Antibody variants against a response regulatory domain-containing protein

The starting design was an antibody Fv modelled against a response regulatory domain-containing protein from Alphaproteobacteria, with both chains gathered around a methionine-rich helix. All structures and changes in binding described here were computed, not measured.

Target: MSELLSGRRILVVEDEMLILMMVEGILEDLGCRSVTSAATVKKAVSLIESEFFDAATLDMNLGGDDSSSVADALLKSGVPFIFCTGNDRPEMREGFRDHIVLNKPFRDADLTTALTQLLT

Starting design: VH: EVQLVQSGAEVKKPGSSVKVSCKASGGTVSIGGVSWVRQAPGQGLEWMGGILPINGKTNYAQKFQGRVTITADESTSTAYMELSSLRSEDTAVYYCARFEFVGYFAPVAISSWGQGTLVTVSS VL: NFMLTQPHSVSESPGKTVTISCTRSSGDSDISIVYWYQQRPGSAPTTVIYRNKFLPSGVPDRFSGSIDSSSNSASLTISGLKTEDEADYYCQSIDFFKKTAVFGGGTKLTVL

Predicted structure:
Amino acid sequence: MSELLSGRRILVVEDEMLILMMVEGILEDLGCRSVTSAATVKKAVSLIESEFFDAATLDMNLGGDDSSSVADALLKSGVPFIFCTGNDRPEMREGFRDHIVLNKPFRDADLTTALTQLLT
Amino acid sequence: EVQLVQSGAEVKKPGSSVKVSCKASGGTVSIGGVSWVRQAPGQGLEWMGGILPINGKTNYAQKFQGRVTITADESTSTAYMELSSLRSEDTAVYYCARFEFVGYFAPVAISSWGQGTLVTVSS
Amino acid sequence: NFMLTQPHSVSESPGKTVTISCTRSSGDSDISIVYWYQQRPGSAPTTVIYRNKFLPSGVPDRFSGSIDSSSNSASLTISGLKTEDEADYYCQSIDFFKKTAVFGGGTKLTVL
């Protein structure tokens, strides 16, 4: 069990219902204090600007929209985050080259490892 | 707690279509996911598909791809499932189920199920 | 999609403990996020376990859920069995690769 994730407030930015169910479930099983979900760029940016999060997961493609503006908001607010993608060859803007990228589909352990690495 | 109320039972002929509604009501109706699940007489539960109403994105079970259309109308807090080219083996009770993504300071929201809609397909 | 296998039926006496298994067939990933539903005859299902182990409000704490990665299975355990626990029980998980939900075949619990 990862004690580092226990008690944390996590933002999950993802536009597919079943992926949201999976990621939220994994994080709640790990004992996160809260898991907040956003399925649109507008909602994600609004949440980042109005609420505190310890970390985020960010889908690189939100219904065909580029998630760069969400990434920019996370950087501005000082929220560490990982990218999630279903694309084997994701296009990465220069400022995001060093961020952790988690390829979908992933196992529970892959998510746990990525977030643990992010927070240490 | 959010309650899900489905439209009434229907009798349909083979080859026709049926559209079942699922209206969320009670308290503050929050956005979550909606799944559609059916149960043929004496059989188990079978997932048909789902929708995330905030963005309209859907997923369908392969068995129903091309025959099922799931939609939502946020202004009326209602989800719909339409099944076309009906056959006798589509006779079943059709359920909607809501999954809520609510977190941080409240109990995790309970998945709610509608009361079910019997669709009978007979000639 | 993978399959979720449940025993067809289980039975036990009032006051005793029963465990219903839900085993994922081999495939691209191990069993992960599991929901459990109770369905009494003539009624819609209700959720008794969400996300492996959590109880919705109003579900008695004699219901519990667990995951066993070594056997690739989930379990629903009901202690202090009561006659009102007699129902069909379904597990459900998510096929992350196919982006679909999968139900187990269901288990009829009889309380003798």

Numbering runs sequentially along each chain. At the centre, heavy-chain F99 and F101 and light-chain Y35 and I94 surrounded target M21, while light-chain I33 and F96 covered target M22. Charged pairs flanked this nonpolar patch. At one end, heavy-chain K57 formed salt bridges with target D15 and E16, and light-chain K99 with E16. At the other, light-chain R51 paired with target E24 and E28, and light-chain K53 with target D29. Each step was compared with the incumbent, the best design up to that point.

Step 1, light-chain F97->S, gave a predicted loss. The phenylalanine had rested against P105 in a target loop, and the variant could not be placed reliably. A small polar serine probably could not replace that nonpolar contact.

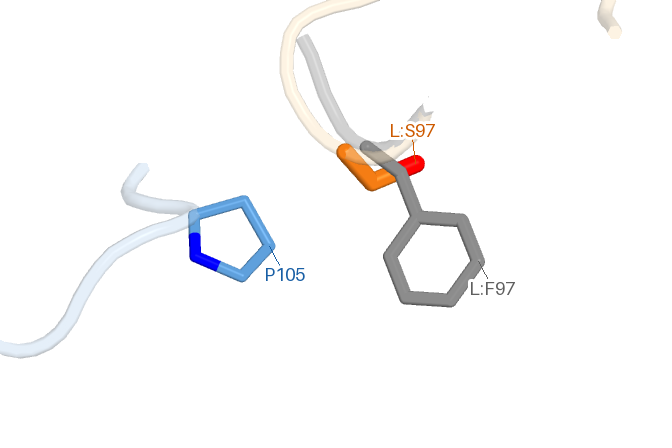
Light-chain F97->S beside target P105, with the old side chain gray, the new one orange and the target blue. Dashes in these pictures mark polar contacts in a single prediction; the description keeps to bonds found in a majority of the models.

Step 2 combined light-chain I33->Y and F96->V and was predicted to be tolerated, leaving the incumbent in place. The tyrosine kept target M22, left G25 and I26, and hydrogen-bonded to D108. The valine retained target I19 and M22 but exchanged P105 and F106 for L18. These and other shifts across the interface may have cancelled out.

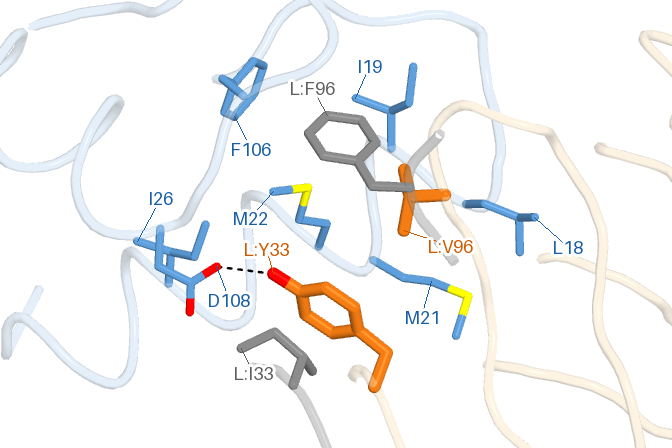
Light-chain I33->Y and F96->V near target L18, I19, M22 and D108.

In step 3, heavy-chain F101->Y with light-chain Y35->F produced a large predicted loss. Both original rings had touched target M21, and heavy-chain F101 also met target M17, L20 and E24. No dependable pose emerged. Adding a hydroxyl in largely nonpolar surroundings could be costly, but its effect could not be separated from removing the other ring's hydroxyl.

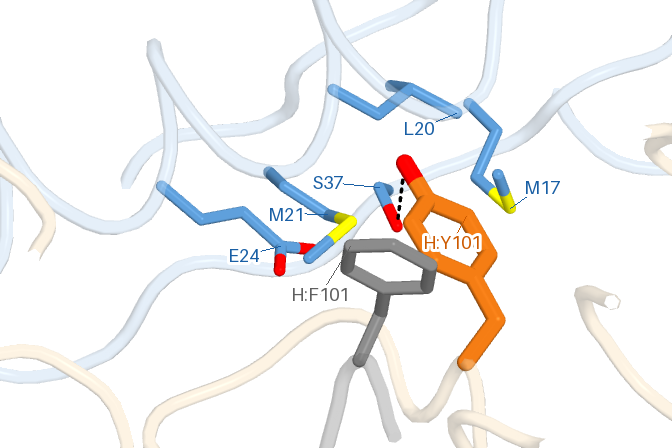
Heavy-chain F101->Y among target M17, L20, M21 and E24.

Step 4, light-chain Y35->A and K99->N, was predicted to be severely damaging. Alanine removed the ring that had covered target M21, and asparagine removed the charge that had paired with target E16. The variant's placement was uncertain, and either swap or both could have been responsible.

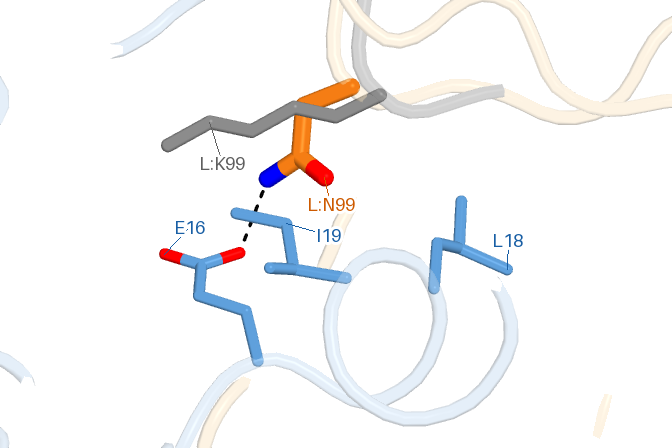
Light-chain K99->N near target E16, L18 and I19.

Light-chain I33->W, in step 5, brought a predicted loss. Isoleucine had fitted against target M22, G25 and I26, whereas the tryptophan variant had no trustworthy pose. The fused rings may have been hard to accommodate, although tyrosine's tolerance in step 2, alongside another swap, argued against a simple ban on large residues.

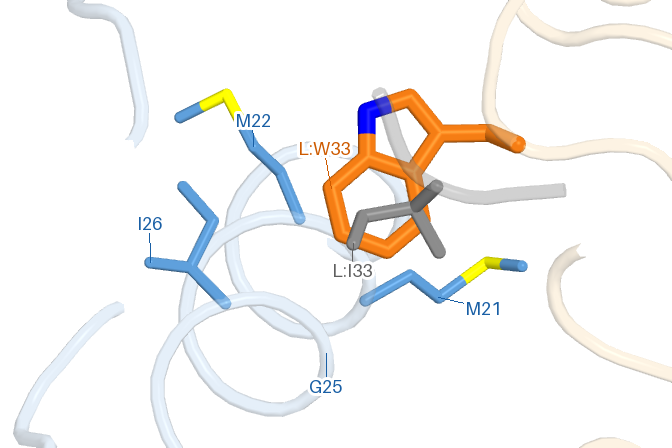
Light-chain I33->W beside target M22, G25 and I26.

Step 6 paired heavy-chain N55->I with K57->R, and the predicted loss was large. The asparagine had hydrogen-bonded to the backbone of target D15, next to the lysine's salt bridges. Isoleucine's side chain cannot make that bond, and arginine presents its charge in a different shape. Without a reliable pose, both remained possible explanations.

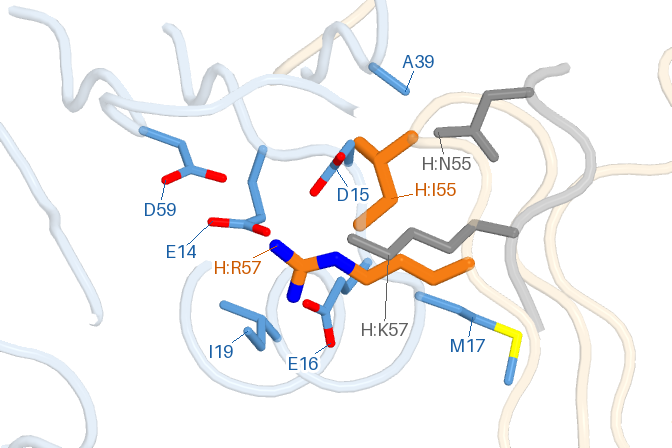
Heavy-chain N55->I and K57->R, laid onto the earlier design's pose, near target D15 and E16.

Step 7, heavy-chain S35->G with light-chain T100->V, yielded a predicted gain, and both swaps entered the incumbent. Before and after, these positions only grazed target M17 and L18, respectively, so their own contacts did not explain the result. Elsewhere, heavy-chain N59 came to rest on target L18 and heavy-chain V102 on target V35, suggesting an indirect adjustment of the fit.

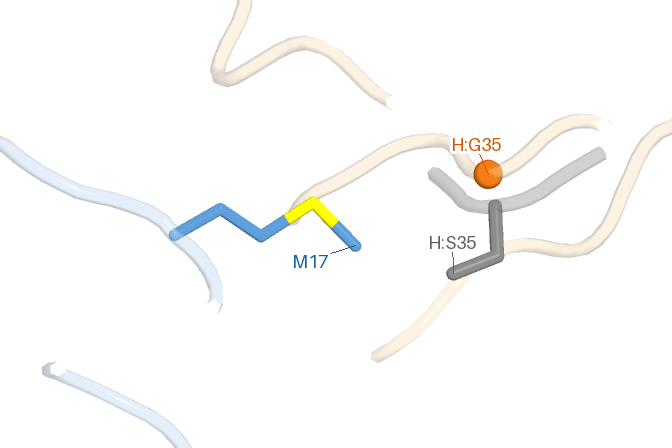
Heavy-chain S35->G beside target M17.

Heavy-chain F101->V, in step 8, was predicted to be highly damaging. The ring had spanned target M17, L20, M21 and E24, and no convincing pose was found without it. Valine is also nonpolar but was probably too short to cover this stretch of helix.

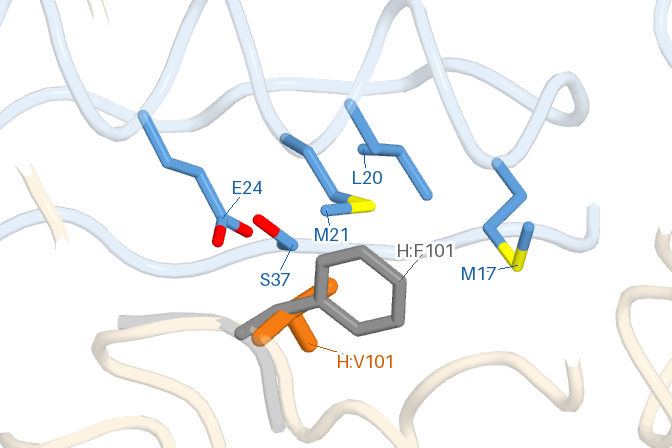
Heavy-chain F101->V among target M17, L20, M21 and E24.

Step 9 introduced light-chain F97->Y and V100->M, for a predicted loss. Tyrosine still lay against target P105, and methionine, like valine, scarcely reached target L18. However, heavy-chain N59 lost contact with target L18, and light-chain R51 with target G25. The cost may have been indirect and could not be assigned to either swap.

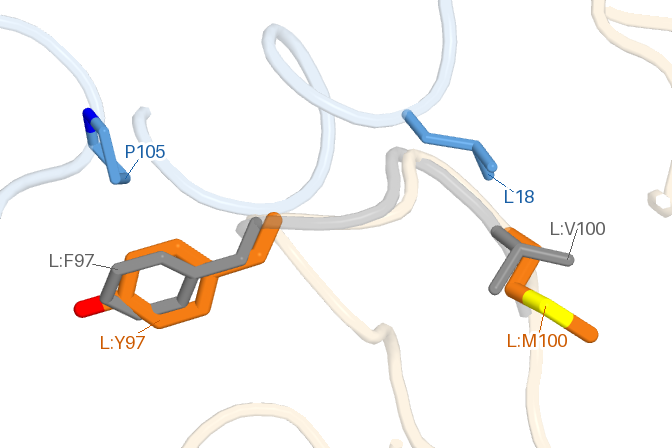
Light-chain F97->Y and V100->M with target P105 and L18.

In step 10, light-chain F97->M was predicted to be tolerated, and the incumbent kept its phenylalanine. Methionine preserved the contact with target P105. Taken with the serine result, this suggested that the position needed a sizeable nonpolar side chain, though not necessarily an aromatic one.

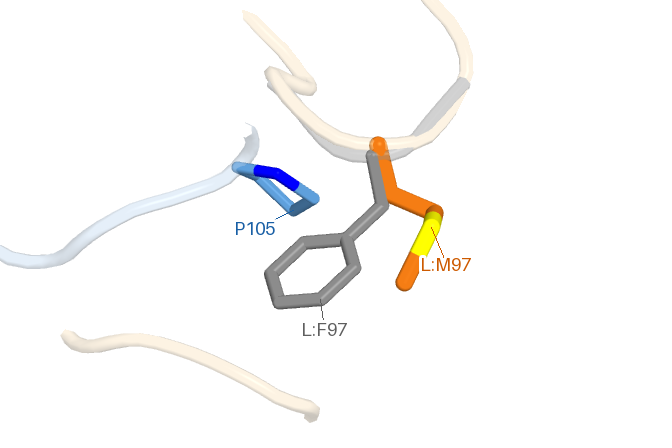
Light-chain F97->M beside target P105.

Step 11, heavy-chain N59->R with light-chain R51->S, led to a large predicted loss. The first swap put a charge where asparagine had touched nonpolar target L18. The second removed the arginine that had bridged to target E24 and E28, leaving a side chain probably too short to reach them. The complex could not be modelled with confidence, and neither effect was isolated.

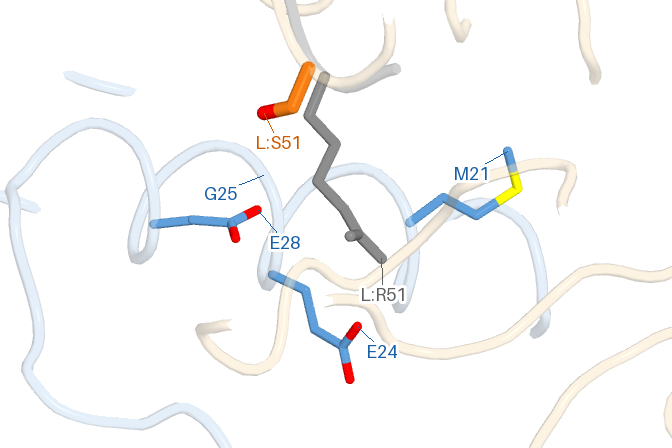
Light-chain R51->S, laid onto the earlier design's pose, near target E24, G25 and E28.

Step 12, light-chain F96->L and V100->T, was predicted to be advantageous and became the incumbent. Leucine held on to target I19 and M22 while giving up P105 and F106. The restored threonine remained at the fringe of target L18. A smaller aliphatic side chain may have suited the helix better than the ring, but the contacts alone did not explain the gain or show which swap supplied it.

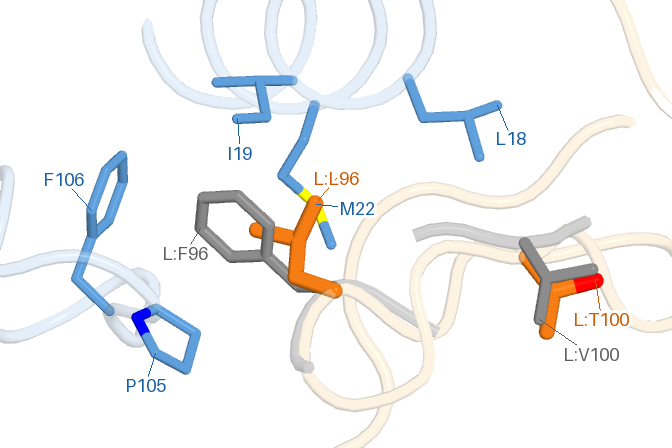
Light-chain F96->L and V100->T near target L18, I19, M22, P105 and F106.

Heavy-chain G35->S and light-chain I33->V, in step 13, left predicted binding about level and were not carried forward. Valine kept target M22 and G25 but no longer reached I26, while serine, like glycine, only brushed target M17. The contact with target I26 thus appeared dispensable, although shifts elsewhere may have compensated.

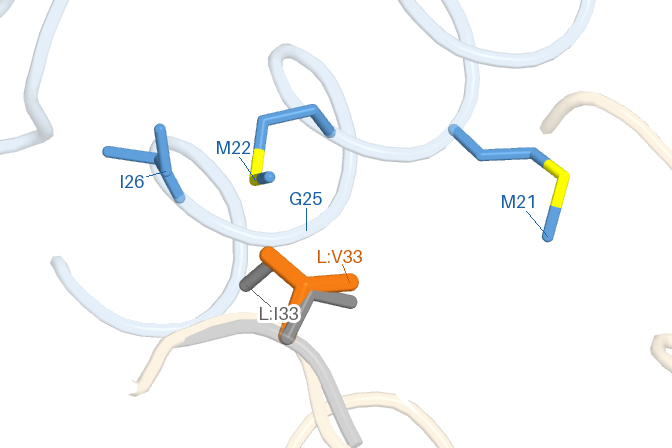
Light-chain I33->V beside target M22, G25 and I26.

Step 14 combined light-chain I33->Q and T100->W, with a large predicted loss. Glutamine kept target M22 and G25 and traded I26 for a hydrogen bond to D29. Tryptophan hardly met target L18, and light-chain R51 lost its salt bridge to target E24. Polarity beside target M22 or bulk within the antibody loop might have been costly, but these modest contact changes did not account for so large an effect.

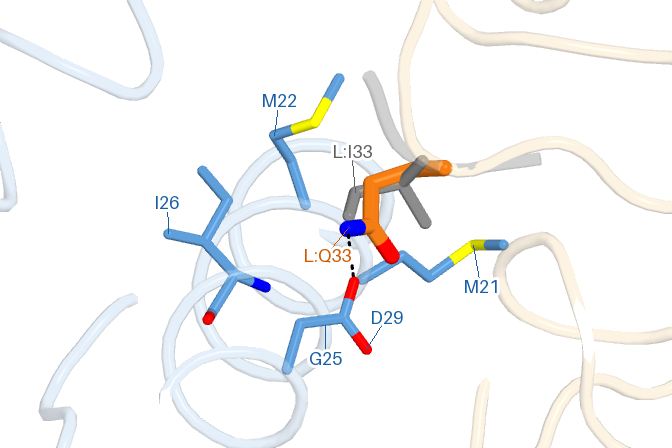
Light-chain I33->Q near target M22, G25, I26 and D29.

In step 15, heavy-chain G50->P with light-chain F54->M was predicted to be strongly damaging. The glycine had made only glancing contact with target M17, while the phenylalanine had leaned on target E28. No reliable pose resulted. Proline restricts the backbone and may have distorted the heavy chain locally, though losing the ring could also have contributed.

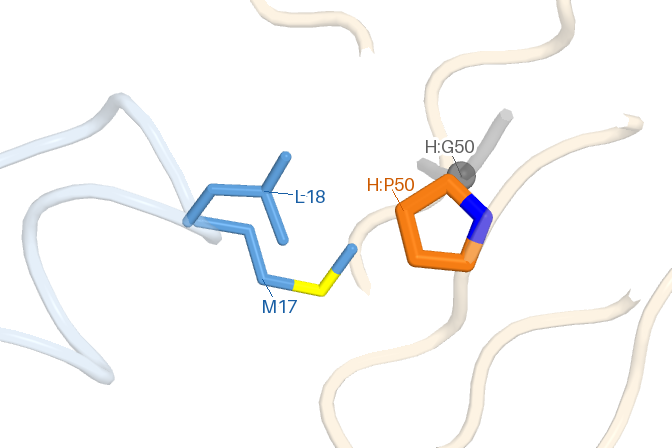
Heavy-chain G50->P near target M17 and L18.

Step 16, light-chain R51->H, gave a predicted gain and was carried forward. Histidine stayed against target E24 and G25, replacing arginine's salt bridges with a hydrogen bond to target E28. Neighbouring light-chain N52 and K53 gained packing against target D29, and the lysine also hydrogen-bonded to its backbone. The more compact side chain may have let this loop settle closer to the helix.

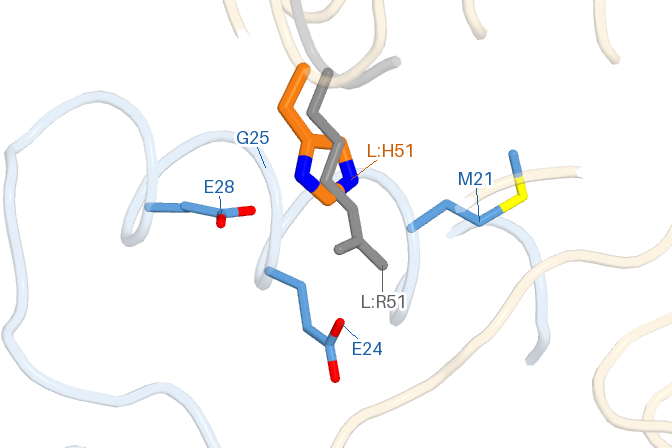
Light-chain R51->H beside target E24, G25 and E28.

The step 16 variant was the best overall, with a large predicted gain over the start. It differed from the start by heavy-chain S35->G and light-chain R51->H and F96->L.

Final design: VH: EVQLVQSGAEVKKPGSSVKVSCKASGGTVSIGGVGWVRQAPGQGLEWMGGILPINGKTNYAQKFQGRVTITADESTSTAYMELSSLRSEDTAVYYCARFEFVGYFAPVAISSWGQGTLVTVSS VL: NFMLTQPHSVSESPGKTVTISCTRSSGDSDISIVYWYQQRPGSAPTTVIYHNKFLPSGVPDRFSGSIDSSSNSASLTISGLKTEDEADYYCQSIDLFKKTAVFGGGTKLTVL

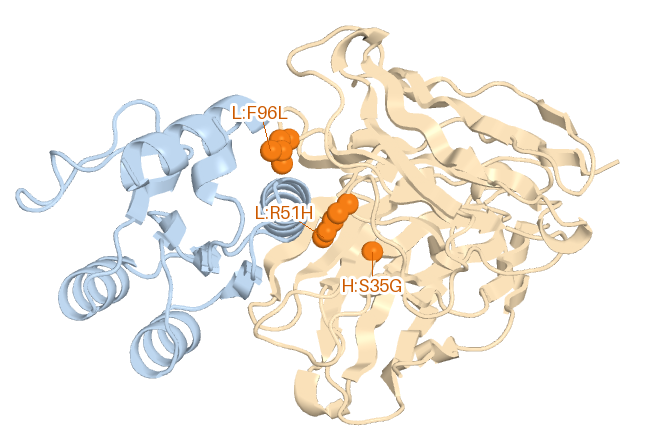
The final complex, with the target pale blue, the binder pale orange and side chains that differ from the start as orange spheres.

Overall, the predictions favored nonpolar coverage of the target helix from M17 to M22. Aromatic heavy-chain F99 and F101 and light-chain Y35 carried this centre, together with aliphatic light-chain I33, I94 and L96. Beside it, light-chain position 97 suited phenylalanine or methionine against target P105. The acidic flanks favored polar partners: heavy-chain N55 and K57 at target D15 and E16, and light-chain H51, N52 and K53 at target E28 and D29. Salt bridges were not always the best choice there, since a hydrogen-bonding histidine outranked arginine.

The clearest swaps to avoid, by prediction, were valine at heavy-chain 101, serine at light-chain 97 and tryptophan at light-chain 33. Paired swaps gave less specific warnings against stripping the ring from light-chain Y35, removing polar partners from the flanks, and placing proline at heavy-chain 50 or bulky residues at light-chain 100.